# Side-chain substitutions in a minibinder against an archaeal oxidase-like protein

Target sequence: MSSNKMTPEDKESLFKKAYTTMFCSHNKDGTIHAAPIWFNYKDGVFYFVSIKKSKRVANLKRNNIVSLAFLEQGTKTGEKGDTPSKCALVYGKAEMGFEPEEGYVAFSKWVFNKYYSDMDQTFDFDHSNFVTVKVVPDKIVHFYP

Starting binder sequence: MEEKIIELARELTIASMKGPGKEIKEVMKKILELIKKMSKEEREKFAEKLLKAAEKGDFSEDGALPAGIILIAELLK

The predicted pose of the binder on its target:
Amino acid sequence: MSSNKMTPEDKESLFKKAYTTMFCSHNKDGTIHAAPIWFNYKDGVFYFVSIKKSKRVANLKRNNIVSLAFLEQGTKTGEKGDTPSKCALVYGKAEMGFEPEEGYVAFSKWVFNKYYSDMDQTFDFDHSNFVTVKVVPDKIVHFYP
Amino acid sequence: MEEKIIELARELTIASMKGPGKEIKEVMKKILELIKKMSKEEREKFAEKLLKAAEKGDFSEDGALPAGIILIAELLK
């Protein structure tokens, strides 16, 4: 196995720069729901906004044990500034329905910030249709793929 | 029109799985351009339709599409 230990800088970069995570939860029948979701990351905690009536939220109500898989694709074009791809596996528990200190609108905007922060668009999110989600990691495995 | 926007939301999910890049911004631009062609009444009716479908779980099998549906519904306002 040609894996190398990931540097502290690359560990932090991965969570700040990755656009999605594969969010894994438990279906009622014991199969695994795995689907990409937009997220943001602060102080070791992963944050999400989910539709209240989604399968993911229904799954989390029954079983809040989750895993998150991350990939930040590097640049390997043979041109200057090449960076390695970075991966992480996060194991943890989801908590739903917390009230963000900054309010739901600011929180939702921050979660989506990576995806349209340089677009001149203002959003007023409808809190009645979504739920806040956070995942506090129990274990994180970092690796270069 | 509405079907095209939903298809672009699926493209947005796929683009986000590829990681950072301009594809996400390009798909978002297409979504915004289509929304601008809709009247205010059309946008309000479509947003209501999307949110009701999400409440029923109609998009749950598409994975990350529910997050994109929230974003699209807010853009329609």

The target is a pyridoxamine 5'-phosphate oxidase N-terminal domain-containing protein from a Candidatus Bathyarchaeota archaeon. The site spans strands bearing Pro36, Ile51 and Phe130, helices bearing Arg56 and Phe112, and loops bearing Tyr19, Trp38 and Phe123. Structures and outcomes alike come from computation, with no assay behind them. Each mutant is built on and compared with the current lead, initially a 77-residue helical binder that the prediction cannot place reliably.

## The four binder helices

The first mutant has isoleucine in place of Met17 and asparagine in place of Pro66, neither original residue having a dependable contact. It performs much like the starting design and is set aside. Its position on the target remains unresolved.

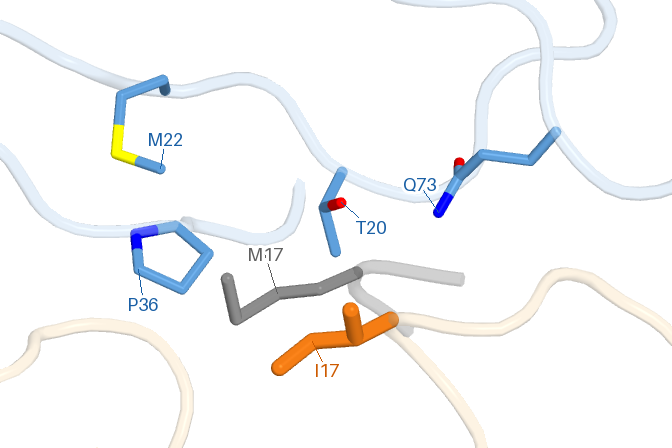
Isoleucine in place of Met17, with the target's Thr20, Met22 and Pro36; close-ups show old side chains gray, new ones orange and target residues blue. Only one of the repeated predictions is pictured each time, with dashes for its possible hydrogen bonds; the text goes by what most predictions agree on, which may be fewer bonds.

Threonine in place of Leu51 and glutamine in place of Glu74 also alter residues without defined partners. The modelled interface is essentially unchanged, and the lead stays. Gln74 lies against the target's Phe125 and Asp126, hydrogen-bonding to the latter's backbone, while Thr51 grazes its Asn129.

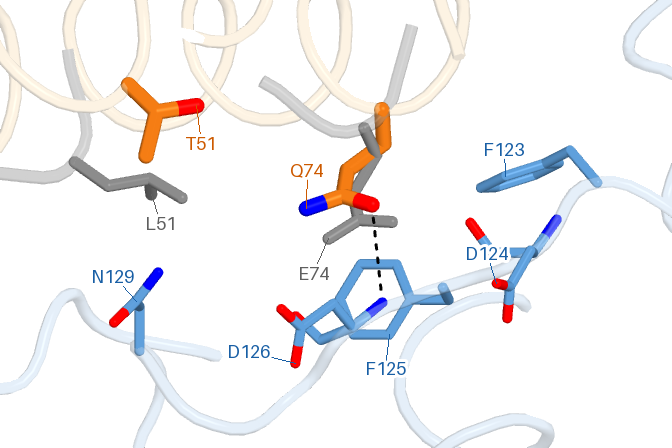
Glutamine in place of Glu74 and threonine in place of Leu51, with the target's Phe125, Asp126 and Asn129.

Arginine in place of Lys25 accompanies alanine in place of Glu55, again at positions with no established contacts. The result is level with the lead and is not kept. Arg25 forms a salt bridge with the target's Asp118, and Ala55 brushes its Lys53 and Asn129, to no evident benefit.

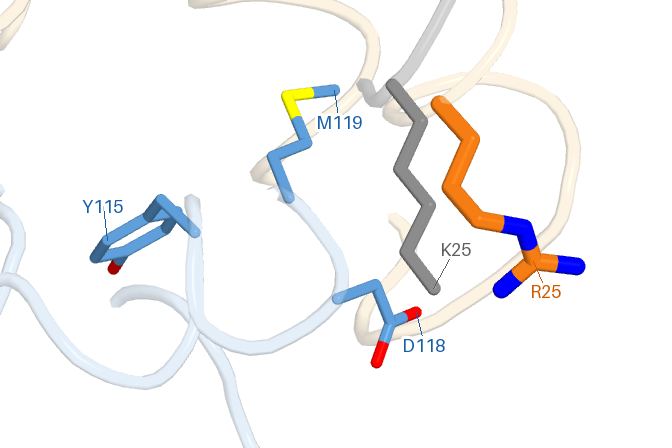
Arginine in place of Lys25, with the target's Tyr115, Asp118 and Met119.

Glutamate in place of Pro66 and serine in place of Glu74 both fall in helix 4, whose partners are undefined. This mutant outperforms the start in silico and becomes the current lead. Glu66 meets the target's Ile51 and pairs with its Arg56, while Ser74 rests against its Phe123 and Phe125. Charge pairing and a smaller residue beside the rings may both help seat the helix; their contributions cannot be separated.

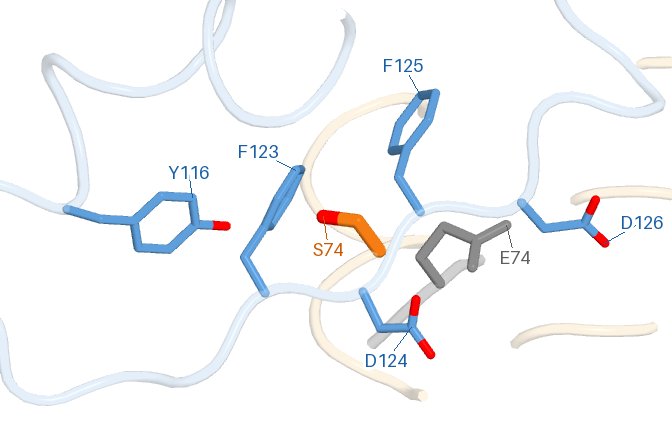
Serine in place of Glu74, with the target's Phe123, Asp124 and Phe125.

## Helices 3 and 4

Next come serine in place of Glu55, whose backbone hydrogen-bonds to the target's Lys53, and methionine in place of Leu71, which contacts its Phe112 and Tyr116. The modelled interface holds steady, and the lead is retained. Ser55 still touches Lys53, and Met71 reaches the target's Trp38, Phe112 and Tyr115, suggesting that either hydrophobic side chain suits these rings.

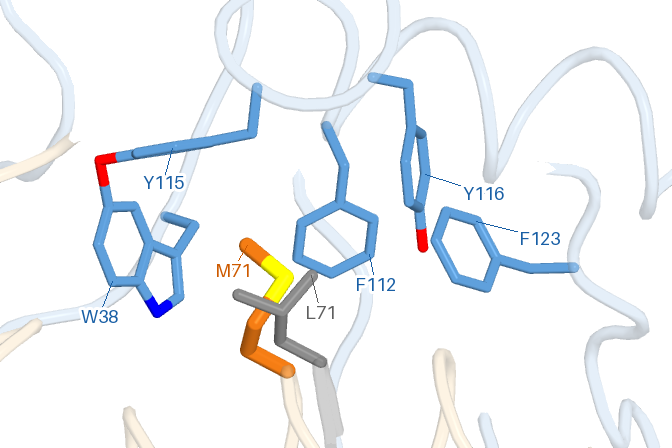
Methionine in place of Leu71, with the target's Trp38, Phe112, Tyr115 and Tyr116.

Alanine in place of Glu55 returns, now with leucine in place of Glu61, the salt-bridge partner of the target's Lys55. Performance in silico is comparable, so neither is adopted. Ala55 stays against the target's Lys53 and Leu61 finds no lasting partner, so the salt bridge appears dispensable.

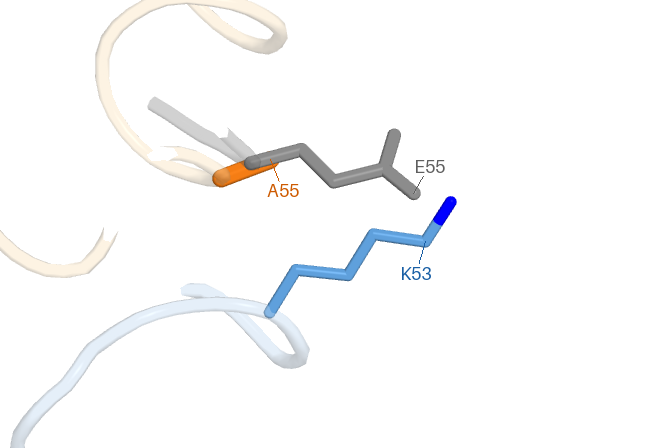
Alanine in place of Glu55, with the target's Lys53 and the old binder laid onto the new pose.

Alanine in place of Leu51 shortens a side chain lying on the target's Asn129 and Phe130. It makes little computed difference and is not retained. Only a glancing contact with Asn129 survives, implying that the leucine contributes little in this lead.

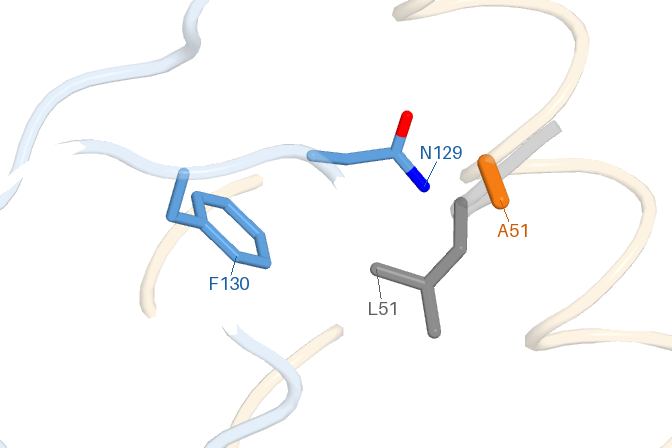
Alanine in place of Leu51, with the target's Asn129 and Phe130.

Aspartate in place of Ala67 puts a charge where a methyl group meets the target's Trp38. The modelled interface improves greatly, and this mutant takes over as the current lead. Asp67 hydrogen-bonds to the backbone of Trp38 and contacts both that residue and the target's Phe112. Its short carboxylate probably satisfies a backbone NH that alanine's side chain cannot, fixing the helix in place.

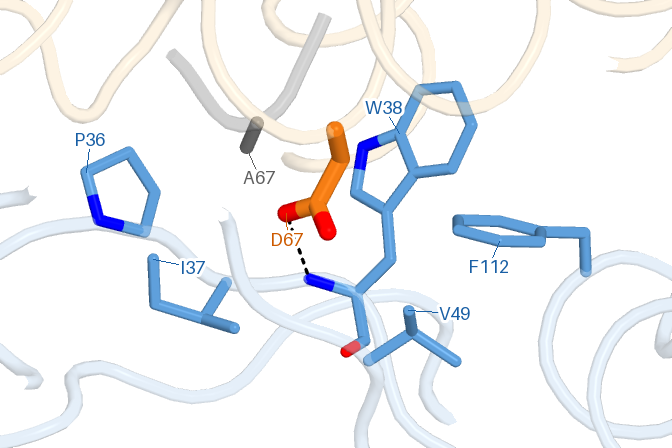
Aspartate in place of Ala67, with the target's Pro36, Ile37, Trp38 and Phe112.

Phenylalanine in place of Leu75 enlarges a residue that touches the target's Gln121 and Phe123. The mutant underperforms in silico and is dropped. The ring additionally reaches the target's Tyr116, but the binder's Ile69 loses the target's Ile51, so the extra bulk may shift the helix.

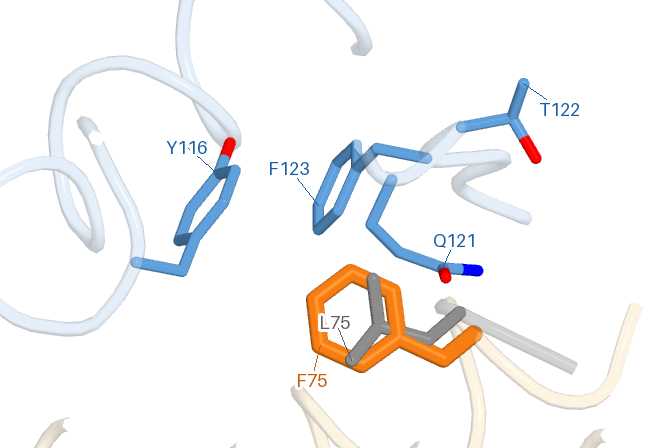
Phenylalanine in place of Leu75, with the target's Tyr116, Gln121 and Phe123.

Glutamate in place of Leu51, which now contacts the target's Asp126, Asn129 and Phe130, comes with asparagine in place of Gly68, which skims its Trp38. The modelled interface deteriorates sharply, and both are discarded. Glu51 sits near the like-charged Asp126, and Asn68 presses on Trp38. Since alanine was tolerated at 51 earlier, repulsion or crowding seems likelier than loss of the leucine's packing.

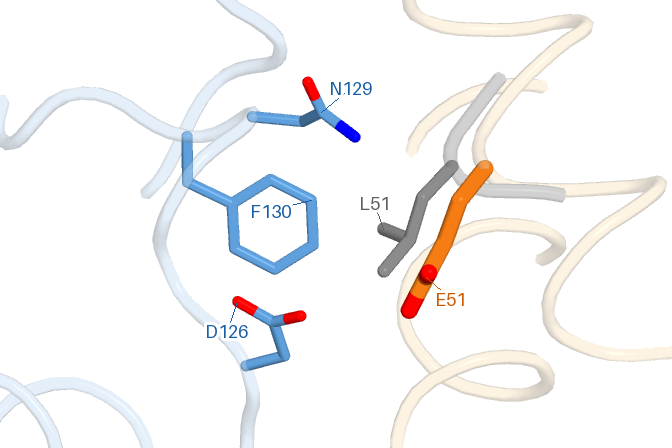
Glutamate in place of Leu51, with the target's Asp126, Asn129 and Phe130.

Arginine in place of Ser74 is combined with phenylalanine in place of Lys77. The serine contacts the target's Phe123 and hydrogen-bonds to the backbone of its Asp124, with which the lysine forms a salt bridge. This mutant underperforms heavily in silico and is abandoned. Arg74 hydrogen-bonds to the target's Ser108 and contacts its Lys109 and nearby phenylalanines, while Phe77 meets its Phe125. The new contacts apparently cannot replace the lost bonds to Asp124.

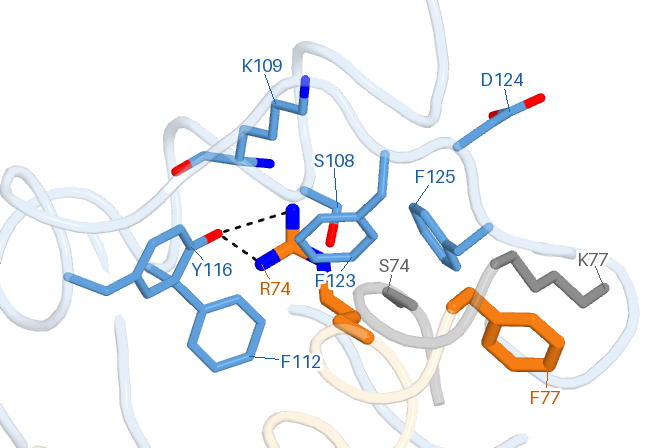
Arginine in place of Ser74 and phenylalanine in place of Lys77, with the target's Ser108, Phe123, Asp124 and Phe125.

## Around the target's Tyr19 and Trp38

Methionine in place of Ile24, a neighbor of the target's Tyr19, is paired with histidine in place of Glu55, whose backbone now bonds to the target's Asn129. The modelled interface deteriorates, so the lead stands. Met24 adds the target's Tyr115, His55 keeps the backbone bond, and the binder's Leu32 loses the target's Gln121. These contacts offer no clear explanation.

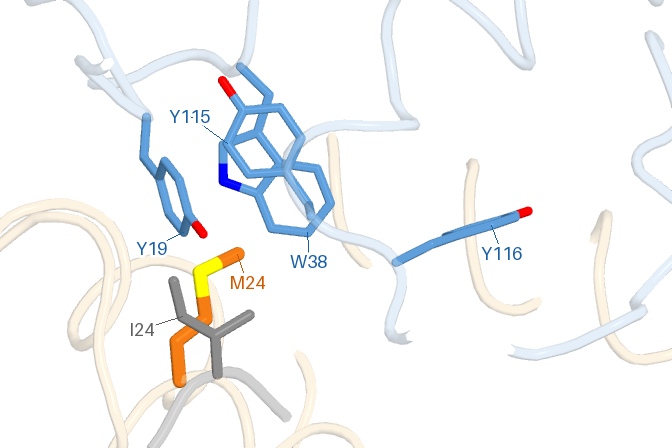
Methionine in place of Ile24, with the target's Tyr19 and Tyr115.

Aspartate in place of Ser16, another neighbor of Tyr19, comes with glutamine in place of the same Glu55. The pair underperforms in silico and is not carried forward. Asp16 gains a hydrogen bond to the target's Thr20, whereas Gln55 loses the bond to Asn129. That loss, or the cost of shielding a charge from water, could be responsible.

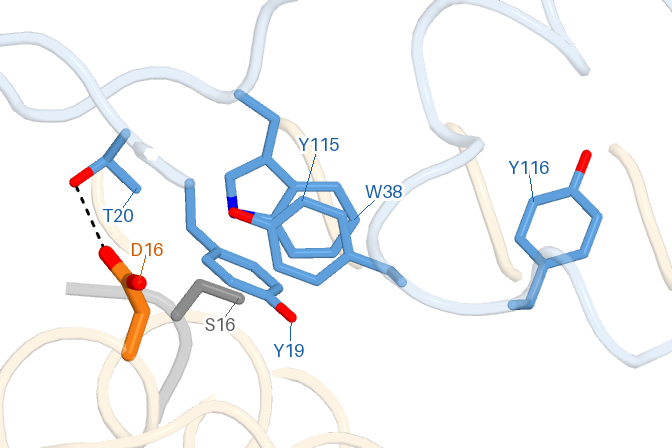
Aspartate in place of Ser16, with the target's Tyr19, Thr20 and Trp38.

Histidine in place of Asp67 and glutamine in place of Ser74 alter the residues bonded to the target's backbone at Trp38 and Asp124. A steep deterioration of the modelled interface follows, and the lead is unchanged. His67 contacts the target's Ile37, Trp38 and Phe112 without the hydrogen bond. Gln74 still bonds to Asp124 but loses the backbone-to-backbone link. Either loss could loosen helix 4.

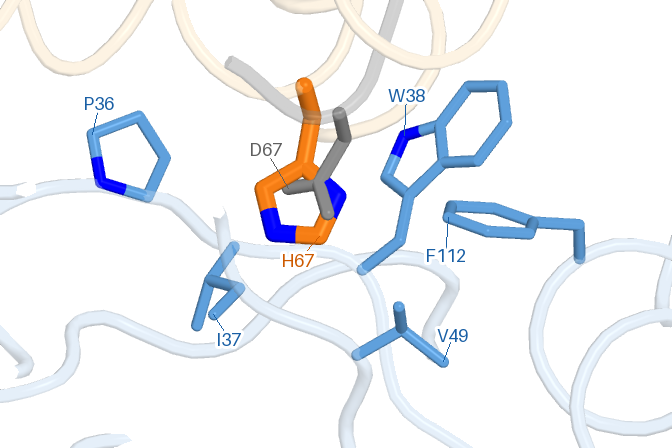
Histidine in place of Asp67, with the target's Ile37, Trp38 and Phe112.

Alanine in place of Ser16, beside the target's Tyr19, accompanies phenylalanine in place of Asp67, the hydrogen-bond partner of its Trp38. The mutant underperforms by a wide margin in silico and is discarded. Ala16 touches both target residues, and Phe67 lies among the target's Trp38, Phe112 and Tyr116. Although neither ring at 67 is tested alone, both results suggest that aromatic packing cannot replace the bond to the backbone.

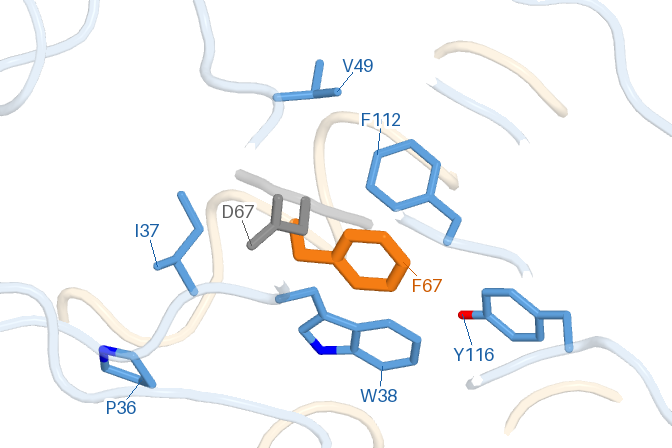
Phenylalanine in place of Asp67, with the target's Trp38, Phe112 and Tyr116.

Arginine in place of Gly21, which grazes the target's Tyr19, is joined by arginine in place of Ile69, which contacts its Ile51. The modelled interface deteriorates severely, and neither is kept. Arg21 hydrogen-bonds to the backbone of the target's Lys17, but Arg69 has no stable partner. Lost hydrophobic contact, or lost glycine flexibility at the start of helix 2, may be the cause.

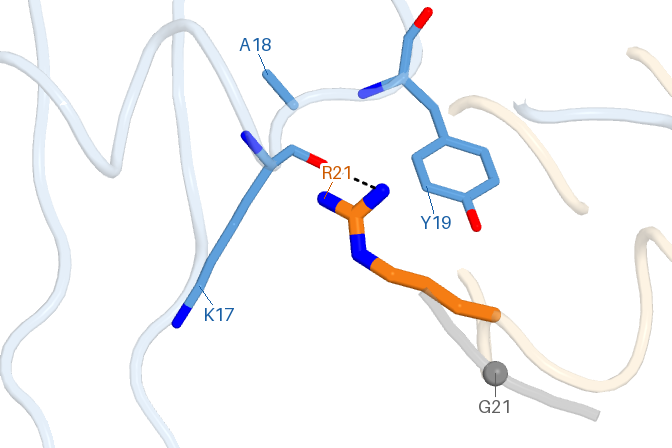
Arginine in place of Gly21, with the target's Lys17, Ala18 and Tyr19.

Arginine in place of Met17, which rests on the target's Pro36, comes with lysine in place of Pro20, which touches its Tyr19 and Tyr115. This mutant outperforms the current lead in silico and replaces it. Arg17 keeps the Pro36 contact, while Lys20 has no persistent partner. Elsewhere the binder's Leu32 gains the target's Tyr116 but loses its Met119. Removing the proline may let the helices resettle, although the contacts do not establish a cause.

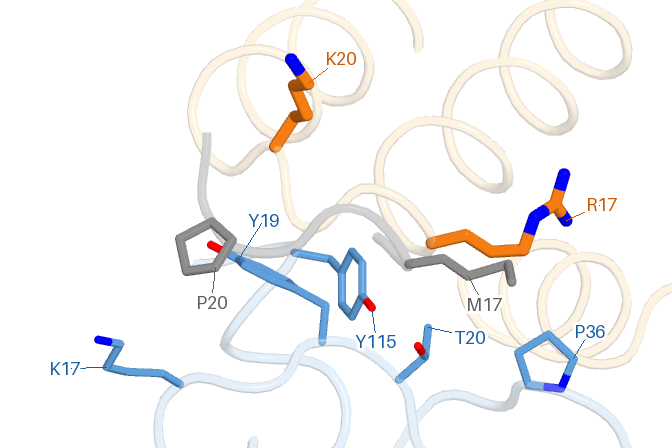
Arginine in place of Met17 and lysine in place of Pro20, with the target's Tyr19, Pro36 and Tyr115.

## What the predictions favor

The best design carries Arg17, Lys20, Glu66, Asp67 and Ser74. It far outperforms the start in silico, and its interface is confidently predicted.

Final binder sequence: MEEKIIELARELTIASRKGKGKEIKEVMKKILELIKKMSKEEREKFAEKLLKAAEKGDFSEDGALEDGIILIASLLK

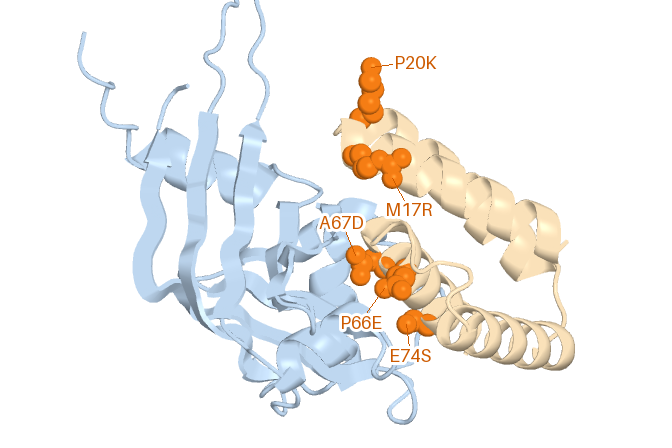
The final complex, with the target pale blue, the binder pale orange and side chains differing from the start as orange spheres.

The predictions favor an interface carried by binder helix 4, with short polar residues bonded to the target's backbone. Aspartate at 67 has the clearest support: it bonds to the target's Trp38 and, in the final model, pairs with its Arg56. Serine at 74 bonds to the target's Asp124, and the backbone of the binder's Ala64 to the target's Pro36. Aliphatic side chains fill the space around them: Ile70 meets the target's Val49, Ile51, Phe112 and Phe130, while Leu71 and Leu75 lie against its Tyr116 and Phe123. Helices 1 and 2 add packing on the target's Tyr19, Trp38 and Tyr115, and a salt bridge from the binder's Lys36 to the target's Asp118.

The predictions disfavor phenylalanine at binder position 75. On the less direct evidence of paired substitutions, they also argue against rings at 67, long side chains at 74, added bulk at 68, arginine at 21 or 69, and an acid at 51 facing the target's Asp126. Above all, they favor keeping the hydrogen bonds to the target's backbone over adding bulkier contacts.